# A nanobody interface on a bacterial plasmid stabilization system protein

The binder covers a largely helical surface of its target, a bacterial plasmid stabilization system protein, where hydrophobic side chains lie among charged ones and a strand runs alongside. The binder is a nanobody (VHH), and numbering is sequential along each chain rather than following an antibody scheme. All structures and effects on binding described here are computed, not measured.

Target sequence: MKIEYHPAIEDELRQIIKYYKESSAGLGTEFLNEFERQVLKIADNPRRWVAVKGTIRRSLMRRFPYVIYFRLVNDETLRVTVVKHQRRHPKKGVNRR

Starting nanobody: EVQLVESGGGLVQPGGSLTLSCAASGFINSLYNTAWYRQAPGKKRELVAGIDIDGSTKYMDSVKGRFTISRDNAKNSVYLQMNSLRAEDTAVYYCARALRLTDDLDDVDHWGQGTLVTVSS

The two are predicted to dock like this:
């Protein structure tokens, strides 16, 4: 499964990583490792997560209160579109393609 | 899948130049430390140059002033510009994603396959 990222994901991850680095040494790295682990898990079986709007699916991270939104571009390509705190505005980024 | 794919290696004369490219896929490389390592025949693999998530660069002493590492976020790629090449720069060059920019190879979590650079008269 090929993994693509919407351009906004880099800035979102940078902000989250910065937030956790300010909290405790090493938390930014732990977040990024868990994010990558969750994306790889999604890529292994993306249809395991039900669609929440149109073709957009979402997956909760286990150790951090963050949600990953994604869609299948086709049977071979996964696109991650949003990563945000689960308590943030529920519609932020839902129209990203 | 996390992948690093090197290109740009080849045969070059002493004093010549080459640019190595490393295309990343499956991850956003600017969020990780990326480095070039090299291994000459009979020698251990050693850190040549690295760029961290803050954009700070690190070089081994023998390449400072001759080699420049850079990152192109739009292409998810890292480059090594090698100038004033010498015979001792002959090696297989590996792109790597690393937890830390050190000579400890256990700090590397993904390796490329390598690209051969040969500097000979």
């Amino acid at each position: 499964m090929k993994i693509e990222y919407h351009p906004a994901i880099e800035d979102e991850l940078r902000q989250i990583i910065k937030y956790y680095k300010e909290s405790s040494a090493g938390l930014g790295t732990e977040f990024l490792n868990e994010f990558e682990r969750q994306v790889l898990k999604i890529a292994d079986n993306p249809r395991r997560w039900v669609a929440v709007k149109g073709t957009i699916r979402r997956s909760l991270m286990r150790r951090f209160p963050y949600v990953i939104y994604f869609r299948l571009v086709n049977d071979e390509t996964l696109r991650v579109t949003v990563v945000k705190h689960q308590r943030r505005h529920p519609k932020k980024g839902v129209n990203r393609r | 899948e996390v992948q690093l794919v090197e290109s740009g290696g080849g045969l070059v004369q002493p004093g010549g130049s080459l640019t190595l490219s490393c295309a990343a896929s499956g991850f956003i490389n600017s969020l990780y430390n990326t480095a070039w390592y090299r291994q000459a025949p009979g020698k251990k693999r050693e850190l040549v140059a690295g760029i961290d998530i803050d954009g700070s660069t690190k070089y081994m002493d023998s390449v400072k002033g001759r080699f420049t590492i850079s990152r192109d976020n739009a292409k998810n790629s890292v480059y090594l510009q090698m100038n004033s090449l010498r015979a001792e720069d002959t090696a297989v060059y590996y792109c790597a994603r690393a937890l830390r920019l050190t000579d400890d190879l256990d700090d590397v979590d993904h390796w490329g396959q390598g690209t051969l650079v040969t500097v000979s008269s």

The starting design meets the target mainly through CDR1. Binder Ile28 rests against target Tyr5, Ile9 and Glu10, while binder Ser30 hydrogen-bonds to target Glu10 and Arg14. Binder Leu31 sits against target Leu13, Arg14 and Leu32, the last of which also meets binder Tyr32. From CDR3, Arg97 forms a salt bridge with target Glu36.

Mutations are always in the binder. Each mutant is built on and compared with the reference, meaning the best design so far.

## CDR1 and CDR2 against the target helices

It would seem that Tyr32→Asn leaves predicted affinity for the target lower. The CDR1 tyrosine leans on target Leu32, whereas the mutant cannot be placed reliably on the target. Asparagine is shorter and more polar, so it plausibly fails to cover that leucine. The starting design remains the reference.

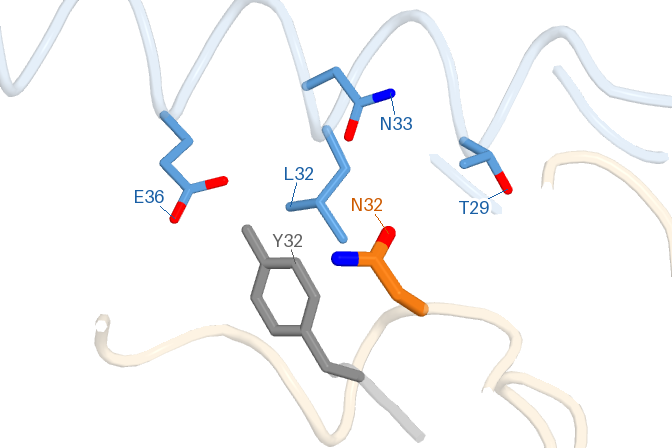
Tyr32→Asn, with the old side chain in gray, the new one in orange, and target Thr29, Leu32, Asn33 and Glu36 in blue. Dashes in these pictures mark polar contacts in a single prediction; the text counts only contacts that most of the models share.

Ile53→Trp, in CDR2, likely leaves modelled complex formation about the same. Isoleucine only grazes target Arg14 and Lys21, while the larger indole lies against target Ile17, Lys18 and Lys21. The binder also shifts: its Phe27 gains target Tyr5 and Leu13 and its Tyr32 gains target Thr29, but its Ile28 leaves target Tyr5 and its Ser30 loses the hydrogen bond to target Glu10. Gains and losses may cancel, and the mutation is not kept.

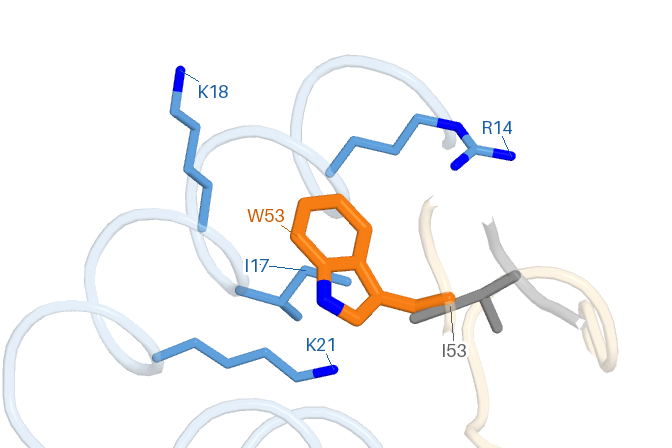
Ile53→Trp beside target Arg14, Ile17, Lys18 and Lys21.

Binding-wise, the mutant combining Ser30→Ile and Ala98→Leu is predicted to be impaired. In the reference, binder Ser30 hydrogen-bonds to target Glu10 and Arg14, and Ala98 in CDR3 has no lasting contact with the target. The mutant has no dependable pose. Replacing a hydroxyl with a branched hydrocarbon between charged residues is a plausible cost, although the CDR3 mutation could contribute too. Neither is carried forward.

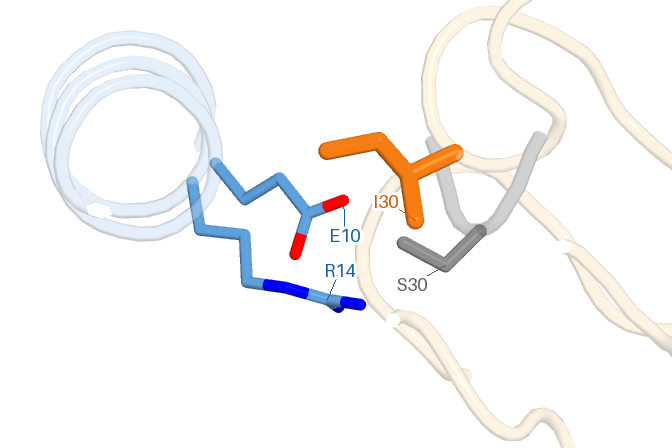
Ser30→Ile with target Glu10 and Arg14.

Together, Ser30→Gly and Tyr32→Val would seem to leave computed affinity lower. Glycine lacks the hydroxyl that engages target Glu10 and Arg14 and may loosen the loop, while valine has less reach toward target Leu32 than tyrosine. The mutant's placement is uncertain and the two effects cannot be separated, so the explanation is tentative. The reference stands.

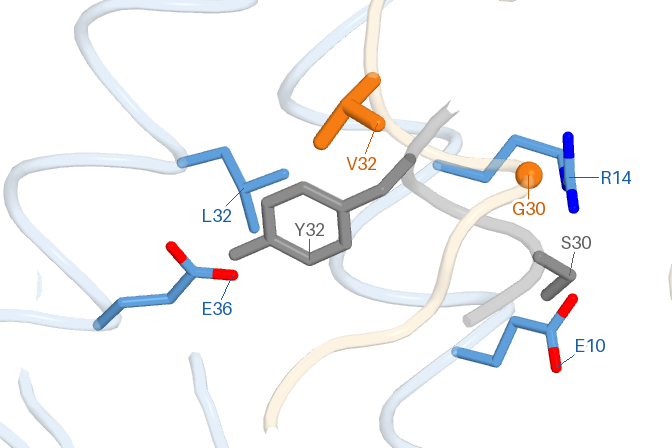
Ser30→Gly and Tyr32→Val with target Glu10, Arg14, Leu32 and Glu36.

Pairing Ile28→Val with Tyr32→Asn is predicted to disfavor complex formation. Valine trims a carbon from the side chain that rests on target Tyr5, Ile9 and Glu10, and asparagine again removes the ring beside target Leu32. No reliable arrangement of the complex emerges. Since Tyr32→Asn is unfavorable alone, this mutant says little about valine, and both mutations are dropped.

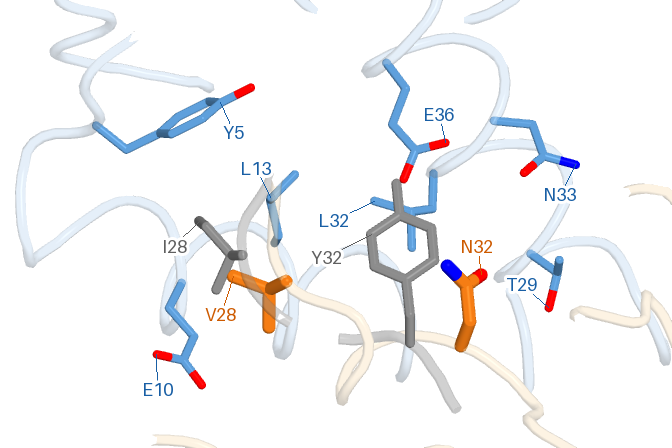
Ile28→Val and Tyr32→Asn among target Tyr5, Glu10, Leu13, Thr29, Leu32, Asn33 and Glu36.

In terms of predicted binding, the mutant with Ile28→Met and Leu31→Ile is impaired. The original residues together cover target Tyr5, Ile9, Glu10, Leu13, Arg14 and Leu32, and the contacts of their replacements cannot be assigned with confidence. Both replacements are still hydrophobic, which suggests that shape matters at one or both sites. The starting design stays as the reference.

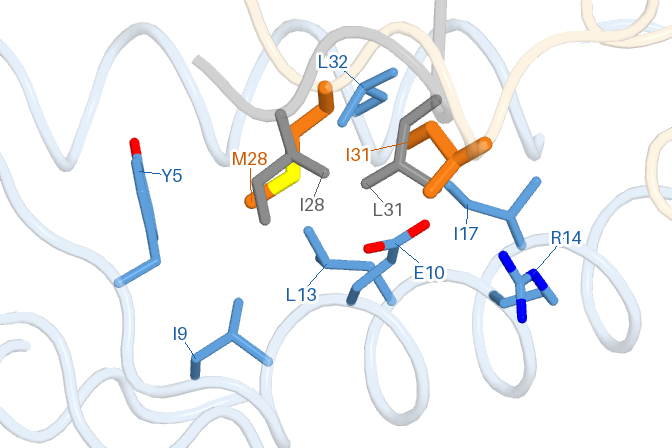
Ile28→Met and Leu31→Ile with target Tyr5, Ile9, Glu10, Leu13, Arg14, Ile17 and Leu32.

## CDR1 and its flanks

It would seem that Gly26→Arg leaves predicted affinity higher. Glycine, at the start of CDR1, only brushes target Ile3 and Tyr5. Arginine lies along target Ile3 and Leu40 and hydrogen-bonds to the backbone of target Met1, while its own backbone bonds to target Tyr5. Its long aliphatic stem and polar tip appear to suit a hydrophobic patch with accessible backbone beyond it. Binder Ser30 loses its side-chain hydrogen bond to target Arg14, apparently a tolerable price. This mutant becomes the reference.

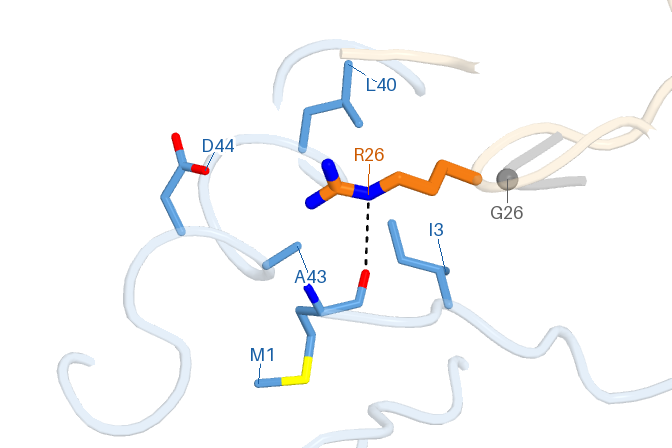
Gly26→Arg with target Met1, Ile3, Leu40, Ala43 and Asp44.

Tyr32→Arg together with Asp106→Ser likely favors complex formation, as modelled. In the current reference, the tyrosine touches target Leu32 and hydrogen-bonds to target Glu36. Arginine keeps the leucine contact, adds a hydrogen bond to target Asn33 and forms a salt bridge with the glutamate. Position 106 in CDR3 has no persistent target contact as either residue. The contacts point to arginine, but both mutations make the binder more positive and this comparison does not separate them. Both pass into the new reference.

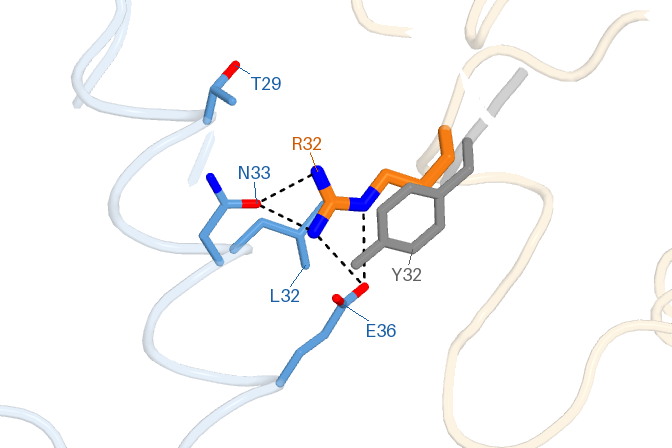
Tyr32→Arg with target Thr29, Leu32, Asn33 and Glu36.

Binding-wise, the mutant carrying Arg26→Thr and Leu31→Met is predicted to be severely impaired. Threonine is probably too short to follow arginine across target Ile3 and Leu40 to Met1. Methionine puts a flexible, unbranched chain where leucine fits against target Glu10, Leu13, Arg14 and Leu32. There is no trustworthy pose, and either mutation could account for the drop. Neither is kept.

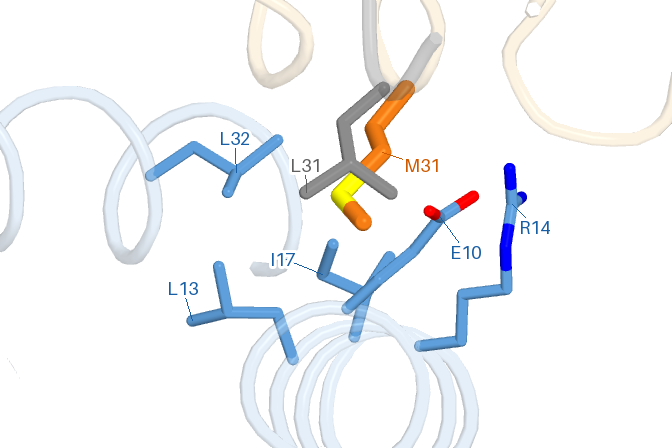
Leu31→Met with target Glu10, Leu13, Arg14, Ile17 and Leu32.

Arg32→Asp would seem to leave computed affinity far lower. The contacts with target Leu32, Asn33 and Glu36 give way to a salt bridge with target Lys21 and a hydrogen bond to target Thr29, in a shifted pose. Binder Arg26 now pairs with target Glu36, giving up target Ile3 and its backbone bond to target Tyr5. Binder Phe27 moves onto target Tyr5 and Glu10 as binder Ile28 leaves that glutamate. Repulsion between the aspartate and target Glu36 may drive the rearrangement, and the new salt bridges evidently do not compensate. The reference keeps Arg32.

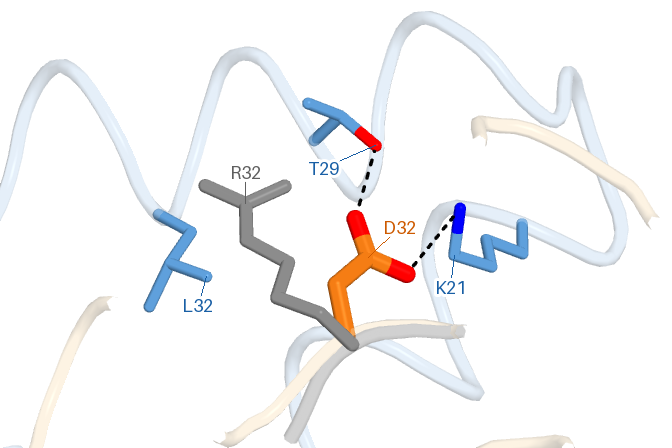
Arg32→Asp, with the old binder laid onto the new pose, near target Lys21, Thr29 and Leu32.

Arg26→Ser is expected to strongly disfavor complex formation. Serine holds none of arginine's contacts with target Met1, Ile3, Tyr5 and Leu40. Further along the loop, binder Ile28, Ser30 and Leu31 all lose interactions with target Glu10, while binder Phe27 settles against target Tyr5, Glu10 and Leu13. The long side chain thus seems to help position the rest of CDR1, and it stays in the reference.

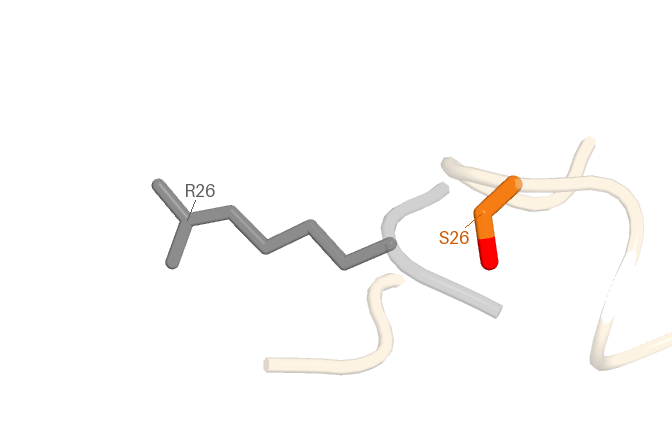
Arg26→Ser, with the old binder laid onto the new pose and no target residue close enough to be drawn.

Predicted binding of the Arg32→Tyr revertant is greatly impaired. Tyrosine still lies against target Leu32, and it both touches and hydrogen-bonds to target Glu36, but the salt bridge and the bond to target Asn33 are gone. Because binder Ser106 is still present, this mutant isolates the value of arginine. With the aspartate result, it suggests that this site prefers a positive charge. The reference is unchanged.

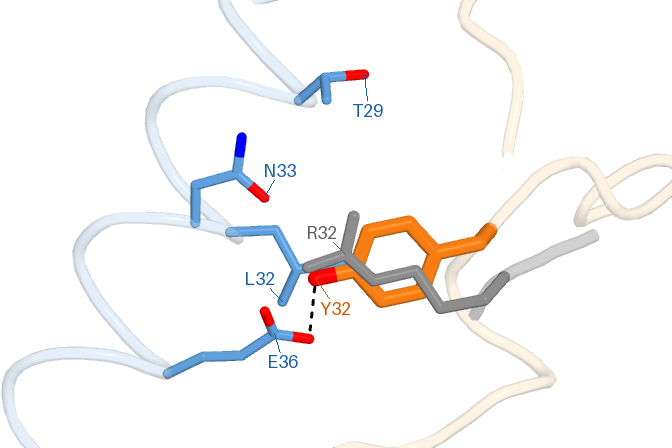
Arg32→Tyr with target Thr29, Leu32, Asn33 and Glu36.

## The middle of CDR1

It would seem that Leu31→Ile alone leaves predicted affinity much lower. Leucine nestles among target Glu10, Leu13, Arg14 and Leu32, whereas its isomer yields no convincing pose. Moving the branch next to the backbone may spoil that fit or strain the loop, even though size and hydrophobicity hardly change. Leucine is retained.

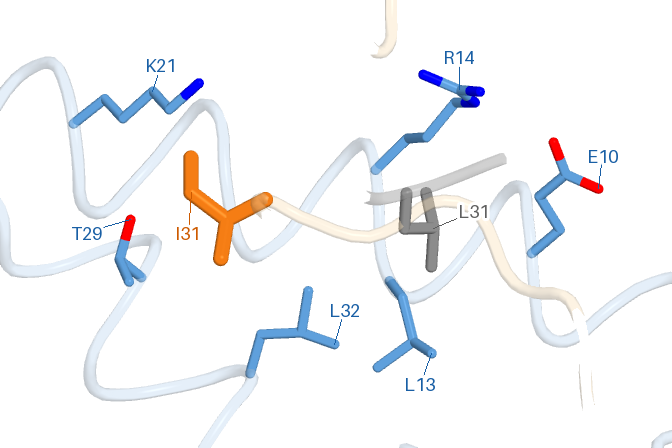
Leu31→Ile, with the mutant laid onto the earlier design's pose, among target Glu10, Leu13, Arg14, Lys21, Thr29 and Leu32.

Asn29→Leu likely favors modelled complex formation. Neither residue makes a stable contact with the target, so the contacts do not explain the gain. An effect on the conformation of CDR1 is one possibility. The mutant becomes the reference.

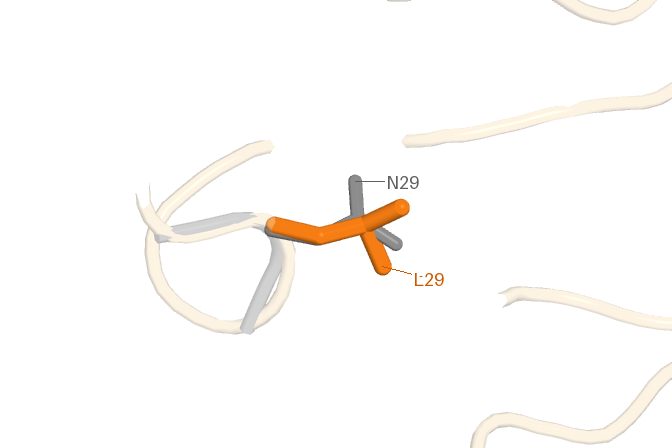
Asn29→Leu, with no target residue near enough to be drawn.

Binding-wise, the mutant with Ser30→Ala and Leu31→Phe is computed to be impaired. Alanine only skims target Glu10 and Arg14, to which serine hydrogen-bonds. Phenylalanine keeps leucine's partners and also reaches target Ile17, but binder Arg26 loses its backbone bond to target Tyr5 and binder Ile28 leaves target Glu10. The missing hydroxyl, the bulkier ring or both may unsettle the loop. Neither mutation is carried forward.

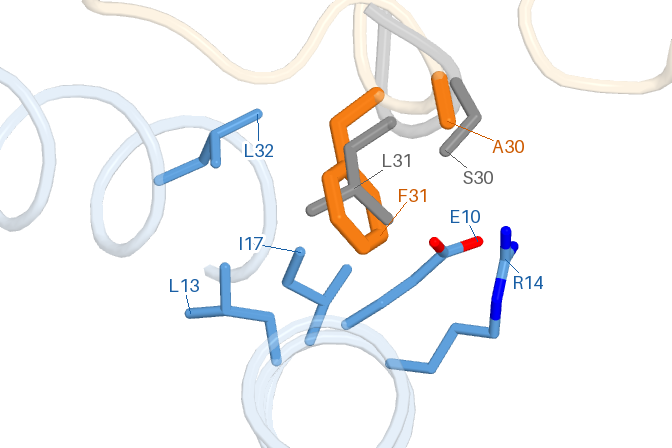
Ser30→Ala and Leu31→Phe with target Glu10, Leu13, Arg14, Ile17 and Leu32.

Phe27→Asn combined with Leu31→Tyr is predicted to disfavor complex formation strongly. In the reference, binder Phe27 has only glancing contact with target Tyr5 and Glu36, while binder Leu31 is seated against the helices. The mutant cannot be positioned with confidence. Tyrosine may be too large or polar for the leucine site, and losing phenylalanine might disturb the loop's own packing. The reference is retained.

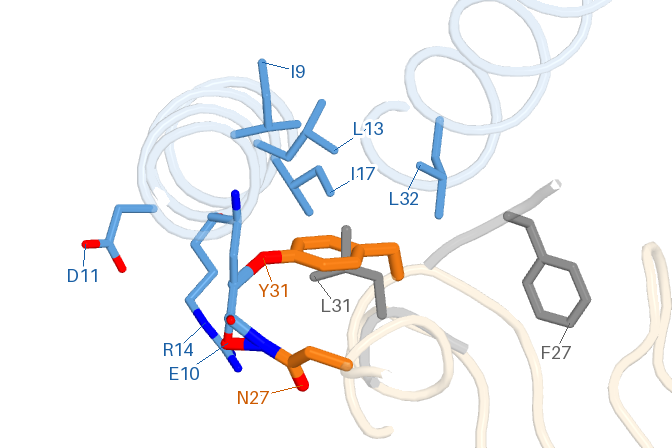
Phe27→Asn and Leu31→Tyr with target Ile9, Glu10, Asp11, Leu13, Arg14, Ile17 and Leu32.

## The whole interface

The best design of the series carries Gly26→Arg, Asn29→Leu, Tyr32→Arg and Asp106→Ser. It is predicted to bind far better than the starting nanobody, and its interface is modelled with confidence.

Final nanobody: EVQLVESGGGLVQPGGSLTLSCAASRFILSLRNTAWYRQAPGKKRELVAGIDIDGSTKYMDSVKGRFTISRDNAKNSVYLQMNSLRAEDTAVYYCARALRLTDDLSDVDHWGQGTLVTVSS

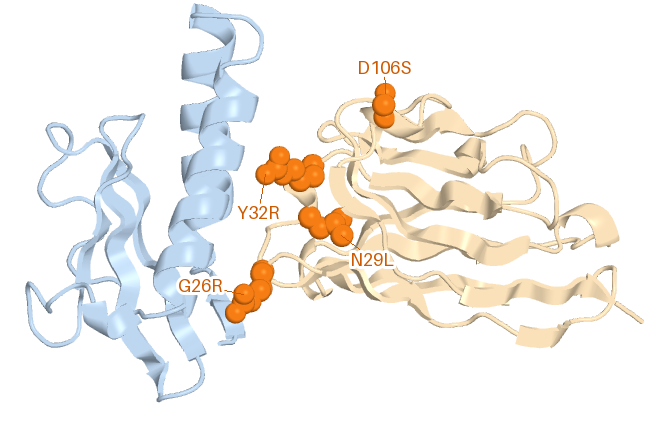
The whole final complex, with the target in pale blue, the binder in pale orange and the side chains that differ from the start as orange spheres.

The predictions favor a binder whose CDR1 carries the interface, with an arginine on each flank. Binder position 26 appears to need length and a hydrogen-bonding tip, to cross target Ile3 and Leu40 and reach the backbone of target Met1. Binder position 32 does best with a long, positive side chain that covers target Leu32 and engages target Asn33 and Glu36. That glutamate also meets binder Arg97 and framework Val2, neither of which is varied here.

Between the arginines, the predictions favor leucine at binder position 31, against target Glu10, Leu13, Arg14 and Leu32. They also support keeping the hydrophobic Ile28, the small hydrogen-bonding Ser30 and the aromatic Phe27 of the binder, though these are changed only alongside other mutations. Leucine is preferred to asparagine at binder position 29 without any lasting target contact.

The choices to avoid, by these predictions, are short side chains at binder position 26, an acidic or small polar residue at 32, and even the conservative swap to isoleucine at 31. Extra contact is no guarantee either: tryptophan at binder position 53 covers more of the target but shifts the pose, with no predicted gain in binding.